The binder covered a largely nonpolar surface on the helices of a CBS domain-containing protein from Bacillota, along with the loop beside them. All structures and binding effects described here were inferred by computation, not observed.

Target: MNIAFFLLPKKDVIHLNINSTMRQALERMKYHRYTSVPIIDDDGKYVGVLTEGDLLWKMKNSPELTFMNTQKIPLKDIERHSFNIPVNVDAQMEDLFSYATEQNFVSVVDDNGIFIGIVRRSEIIKYCLNLLNSSHYFPTPKMKDRNSERSLSLT

Starting minibinder, 64 residues: MDSLEAMFRLVFLQARSPREARQYYRQSIAFLRRLYRDLGILSPREYRAYARAVRRMLREFLRR

Predicted starting complex, target first:
């Protein structure tokens, strides 16, 4: 199944611009209760993910940094430790399974790297449960041709 | 980790009790049997390998 049917589109996803400040990131993540958020540039291209852990380590490693002066810290100066590698919109849901074992969501881009949305782990898991409980919903077509002993010239 | 093994892994992440984990184990084995017997998609070697992986996932859950 193509991932486009499960996409939470960019307009419904809280994200940050790479040119934001640490204060702006803290406020946006706090208000929406997100533990991680996508980052895009001014052209809408996907840059990566910022996590609460990244913010906490920045605070811990910066002795003069307080919650009162975070507006002075560009988002670009915050080291990111999560590599939420995006997938192309042409991907199948089965391609997301391995990503979902490590990530709360999978970021989706077009052929030009433009961020178009995410697929939530919860959606991927629901899809997996449906596969287990349905005999008419199968993995990709390549599984149908694995046995070379099956002939198309059947009698 | 291939897509089929990852699917089973994700399913076990949903288990909140030993009862649910055993239910997911049974569902996963039933799915593998359909792929092997009904659809001919898995070889006997592949079926046994995936069945071992699923049993290992159940064992790991029950030891938490």
């Amino acid at each position: 199944m193509n991932i486009a049917f499960f996409l939470l589109p960019k307009k419904d996803v809280i994200h940050l611009n790479i040119n934001s400040t640490m204060r702006q990131a803290l406020e946006r993540m706090k208000y929406h209760r997100y533990t991680s958020v996508p980052i895009i540039d001014d052209d809408g291209k996907y840059v990566g993910v910022l996590t609460e852990g990244d913010l906490l380590w920045k605070m811990k490693n910066s002795p003069e940094l307080t919650f009162m002066n975070t507006q002075k810290i560009p988002l670009k100066d915050i080291e990111r430790h999560s590599f939420n590698i995006p997938v192309n919109v042409d991907a199948q849901m089965e391609d997301l399974f391995s990503y979902a074992t490590e990530q709360n969501f999978v970021s989706v881009v077009d052929d030009n790297g433009i961020f178009i949305g995410i697929v939530r782990r919860s959606e991927i898991i629901k899809y997996c449960l449906n596969l287990l409980n349905s005999s008419h919903y199968f993995p990709t077509p390549k599984m149908k041709d694995r046995n070379s002993e099956r002939s198309l010239s059947l009698t | 980790m291939d897509s089929l093994e990852a699917m089973f892994r994700l399913v076990f992440l949903q288990a909140r009790s030993p009862r649910e984990a055993r239910q997911y184990y049974r569902q996963s084995i039933a799915f593998l049997r359909r792929l092997y017997r009904d659809l001919g998609i898995l070889s006997p070697r592949e079926y046994r390998a995936y069945a071992r992986a699923v049993r290992r996932m159940l064992r790991e859950f029950l030891r938490r």

The binder's first helix laid M7, L10 and V11 across a patch formed by target F97, I125, C128 and their neighbors. From the second helix, F31 rested on target L131 and L132. Each mutant was compared with its parent, the best design up to that point.

L42F was predicted to weaken binding. Neither side chain at this binder loop position touched the target steadily, so contacts did not explain the loss, although the binder shifted.

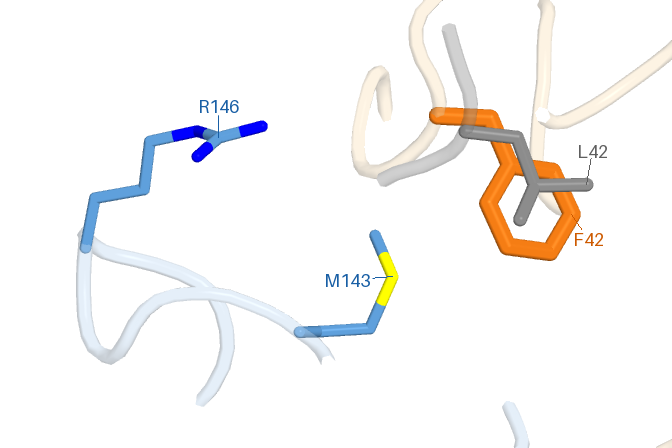
L42F near target M143 and R146, with the old side chain gray, the new one orange and target residues blue. Here and below, any dashes link polar atoms that lie close in one sampled model; the text follows the consensus of the predictions, so the two can differ.

Q14W was expected to enhance affinity greatly. On the first helix, glutamine had met only target I125, whereas tryptophan also reached S122 and L129, probably burying more nonpolar surface. This mutant became the parent.

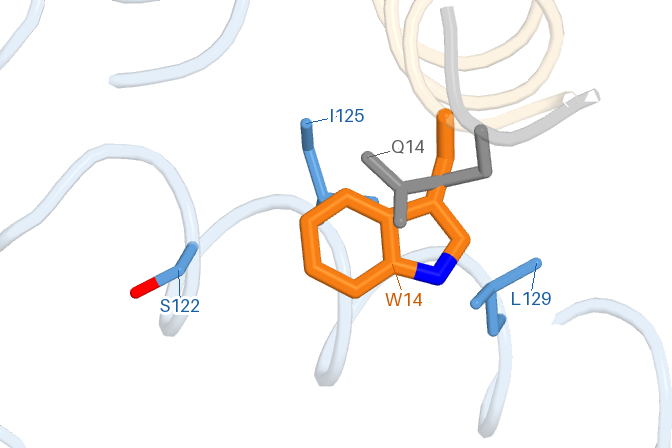
Q14W with target S122, I125 and L129.

L13M+W14D was predicted to strengthen binding and was carried forward. L13 had only grazed target T101, while the flexible methionine lay against R121. Aspartate kept I125 but gave up tryptophan's other contacts, so a large ring was evidently not required. The two contributions could not be separated.

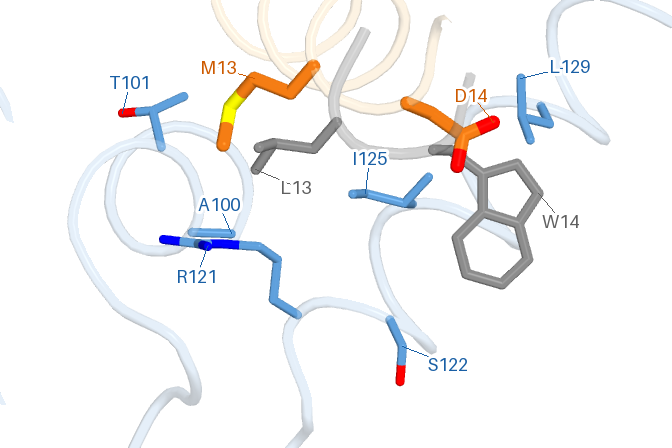
L13M+W14D with target A100, T101, R121, S122, I125 and L129.

For F31M+R34H, the prediction was much weaker binding, with no reliable placement of the binder. In the parent's second helix, F31 had covered target L131 and L132, and R34 had hydrogen-bonded to the S134 backbone. Losing either the ring or arginine's reach could have been responsible.

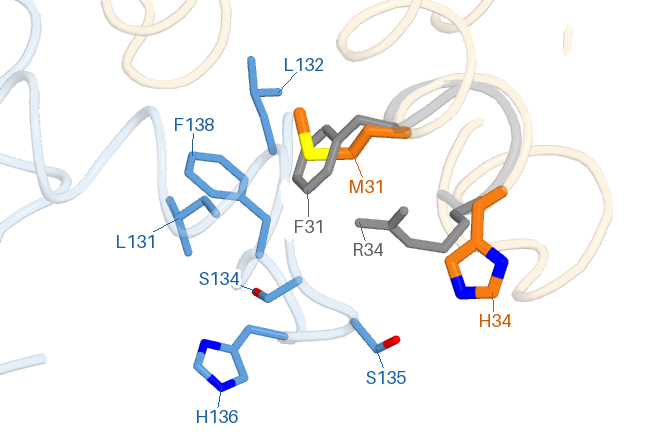
F31M+R34H overlaid on the parent's pose, near target L131, L132 and S134.

A6N+Y50L was expected to reduce affinity sharply. Asparagine retained alanine's contacts with target F97 and S98 and added T101, but the binder moved and its M1 lost a backbone hydrogen bond to S98. The larger, polar residue may have crowded the interface. Position 50 had no stable target contact either way, though it could have affected the fold through the third helix.

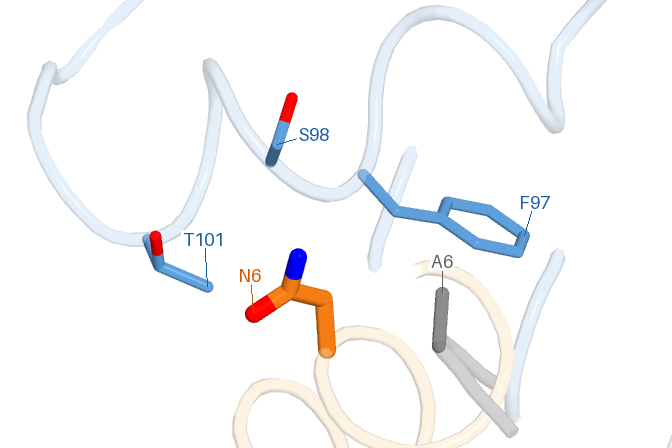
A6N with target F97, S98 and T101.

L10V+E46A was predicted to weaken binding severely and left the binding mode uncertain. L10 had nestled among target F97, A100, T101, I125 and C128, a pocket that the shorter valine might underfill. E46, on the third helix, had made no lasting target contact, so L10V was the likelier cause.

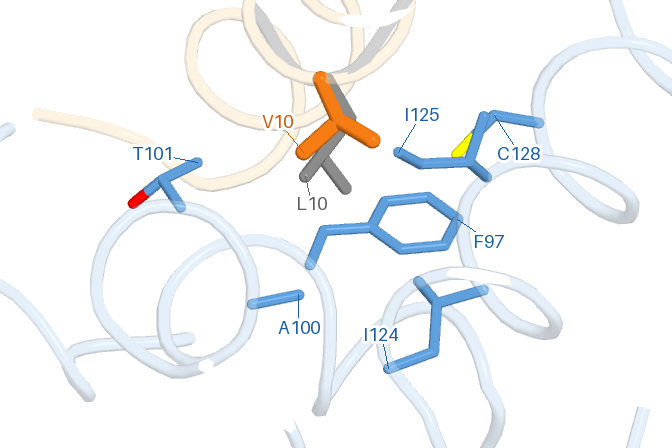
L10V overlaid on the parent's pose, near target F97, A100, I125 and C128.

L4Y+L39Q was expected to enhance affinity and became the parent. Near the start of the first helix, L4 had touched target P141; tyrosine instead lay against F138, T140 and M143 and hydrogen-bonded to the F138 backbone. On the second helix, glutamine traded leucine's contact with target Y137 for a hydrogen bond to the S135 backbone. Binder S3, L35 and I41 also gained contacts with target F138, Y137 and M143, respectively. Together, the mutations seemed to suit a loop offering both nonpolar side chains and exposed backbone.

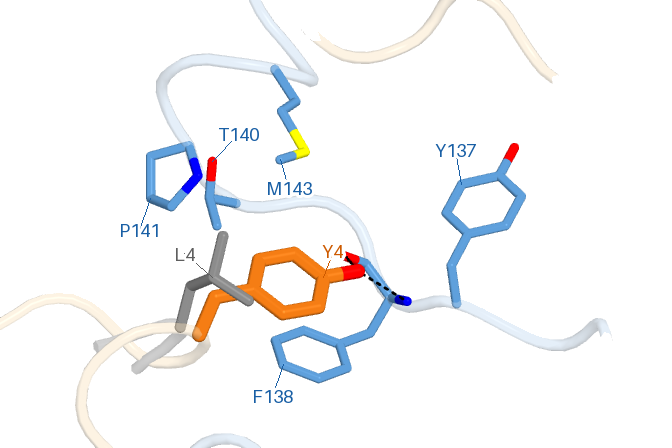
L4Y with target Y137, F138, T140, P141 and M143.

With D14T, binding was predicted to weaken. Threonine still touched target I125, and binder Y4 exchanged M143 for P141, but L10 lost C128 and M13 lost R121. The cost may have come from subtly altered seating of the first helix.

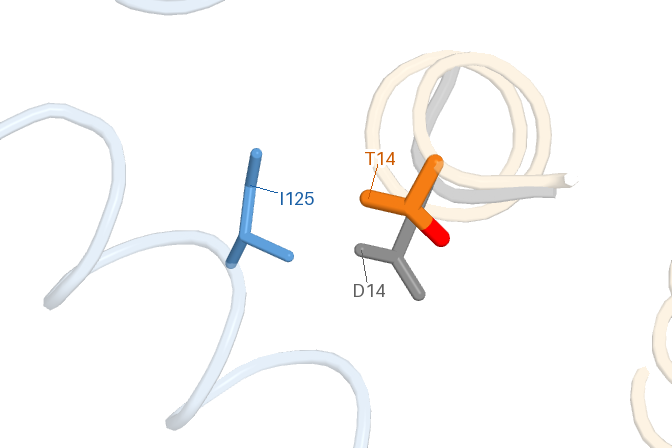
D14T beside target I125, with the parent overlaid on the new pose.

L10F+F31W was expected to reduce affinity. F10 reached target R121 and I124 but left F97. W31 kept L131 and L132, added Y137 and hydrogen-bonded to the H136 backbone. Meanwhile, binder M1 and S3 lost their hydrogen bonds to target S98 and E94, suggesting that the added bulk loosened the start of the first helix.

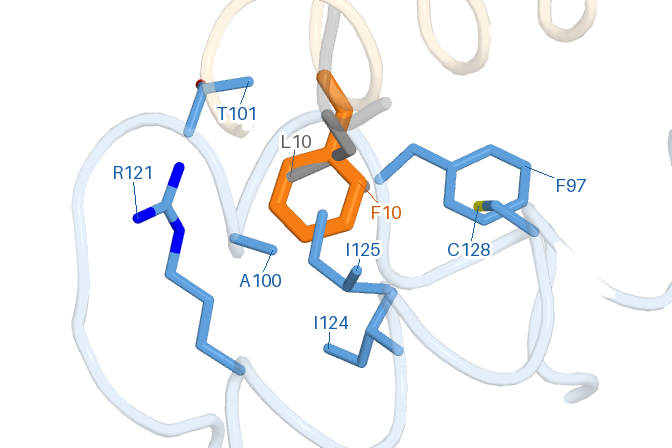
L10F with target F97, R121, I124, I125 and C128.

M7F was predicted to leave binding about the same, and the parent was retained. The ring kept methionine's contacts with target F97, C128 and L131 and added L132. However, the binder shifted: D14 gained target L129, but F8 lost L132 and S3 lost E94 and F138. Gains and losses apparently canceled.

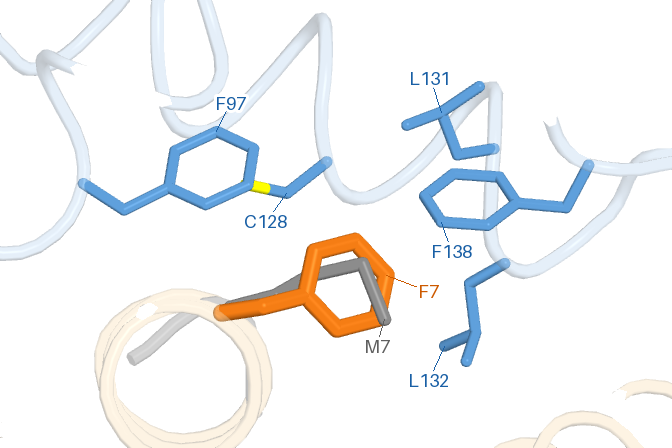
M7F with target F97, C128, L131, L132 and F138.

Y4F+L10E was expected to reduce affinity drastically, and no dependable pose emerged. Phenylalanine lacked the hydroxyl with which Y4 could bond to the target F138 backbone, while glutamate brought a charge to L10's largely nonpolar pocket. Burying that charge was plausibly the greater penalty.

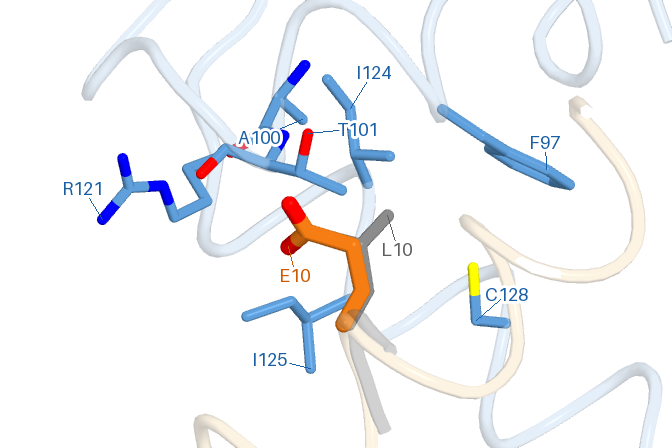
L10E overlaid on the parent's pose, near target F97, A100, I125 and C128.

S28L left the expected affinity essentially unchanged and was not kept. On the second helix, serine had scarcely reached target L132. Leucine settled against it, as did binder M7, but F8 lost it, and Y4 and V11 lost M143 and C128. The packing seemed to be redistributed without net benefit.

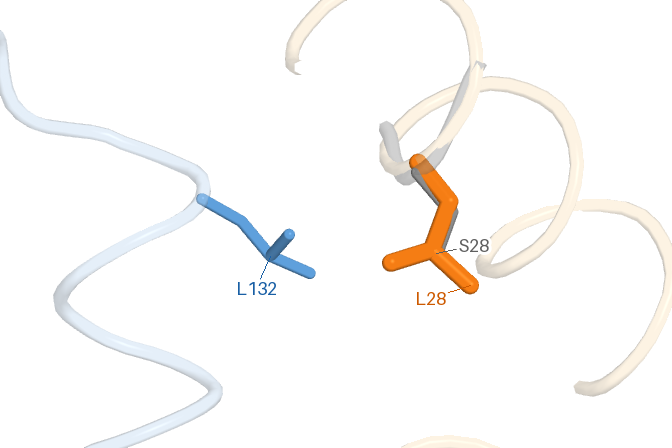
S28L beside target L132.

R9K+F31I was predicted to weaken binding. Lysine preserved arginine's charge and its contact with target T101, whereas isoleucine held L132 but lost L131. Binder Y4 also lost its hydrogen bond to target F138. The smaller, branched residue at 31 was the more plausible cause, though it was not tested alone.

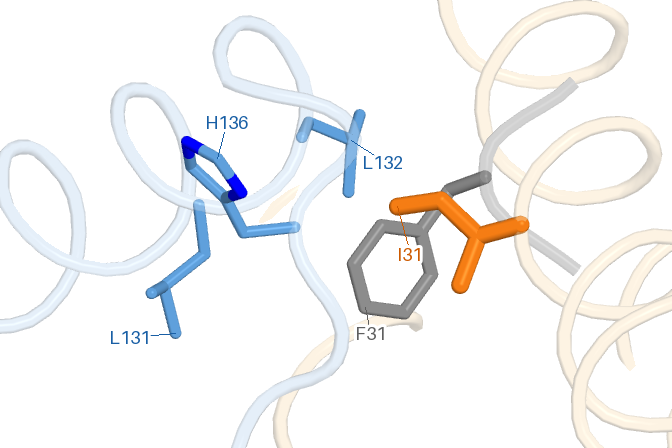
F31I with target L131, L132 and H136.

A large drop in affinity was expected for L10F+L35M. F10 again exchanged target F97 for R121 and I124. On the second helix, L35 had rested on target Y137, but methionine merely brushed F138. The binder moved, and despite new contacts elsewhere, M1 and S3 again lost their hydrogen bonds to S98 and E94. That recurrence suggested that the ring at 10 fitted poorly.

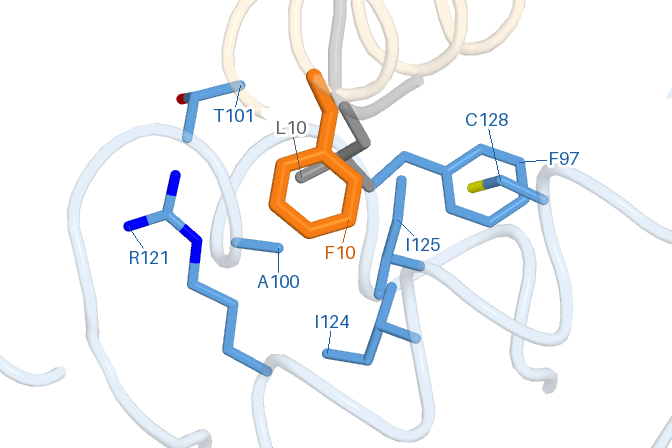
L10F with target F97, A100, R121, I124 and I125.

S3T made little difference to predicted binding and was not adopted. Serine had hydrogen-bonded to the target E94 backbone and touched F138; threonine instead leaned on E94 and F97. The binder shifted and Y4 lost F138 and T140, so the contacts did not readily explain the even outcome.

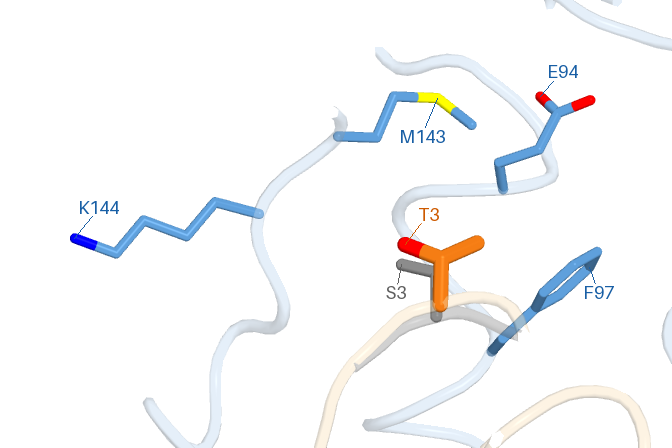
S3T near target E94, F97, M143 and K144, with the parent overlaid on the new pose.

Y4L+M13R was predicted to weaken binding greatly, with no trustworthy pose. Leucine could not reproduce Y4's hydrogen bond to target F138, and arginine put a positive charge where M13 had met target R121. Because earlier parents had tolerated L4, charge repulsion was a plausible contributor.

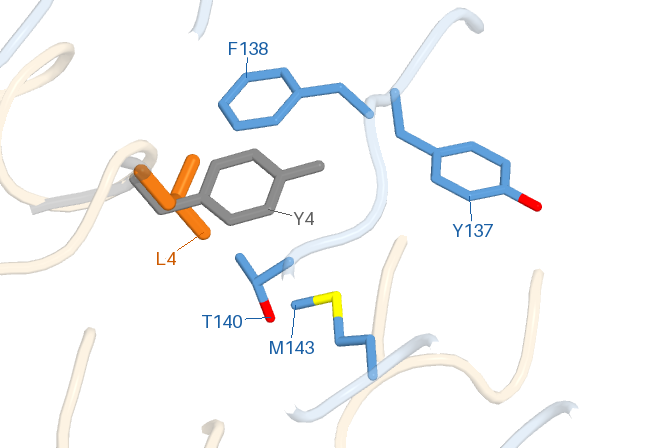
Y4L overlaid on the parent's pose, near target Y137, F138, T140 and M143.

The best design overall carried L4Y+L13M+Q14D+L39Q. It had a confidently modelled interface and was predicted to bind much more strongly than the starting design.

Final sequence: MDSYEAMFRLVFMDARSPREARQYYRQSIAFLRRLYRDQGILSPREYRAYARAVRRMLREFLRR

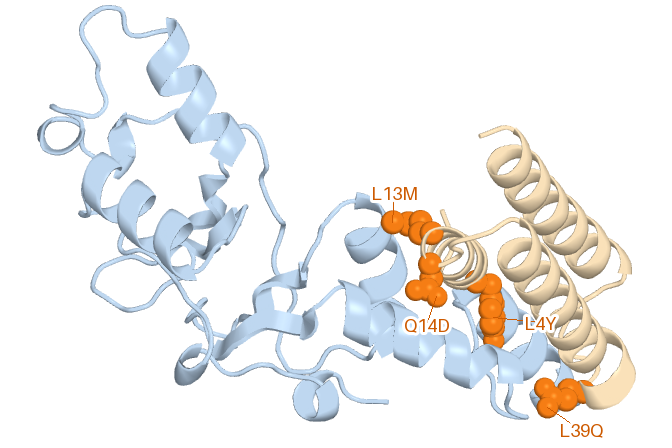
The final complex, with the target pale blue, the binder pale orange and side chains that differ from the start as orange spheres.

The predictions favored a closely fitted nonpolar center: binder M7, L10 and V11 over the target patch around F97, I125 and C128, with F31 on L131 and L132. Every mutant replacing L10 or F31 fared worse, though each carried a second mutation. At the edge, the favored combination was M13 against target R121 with D14 on I125; tryptophan at 14 also beat glutamine, while threonine fell short of aspartate. Along the target loop, the predictions favored side chains able to hydrogen-bond to backbone, namely binder Y4, R34 and Q39, with L35 on target Y137.

The changes to avoid appeared to be resizing or charging position 10, removing the phenylalanine at 31, crowding position 6 and placing a positive charge beside target R121. Extra bulk at 7 or 28 brought no predicted gain, as new contacts came at the expense of existing ones.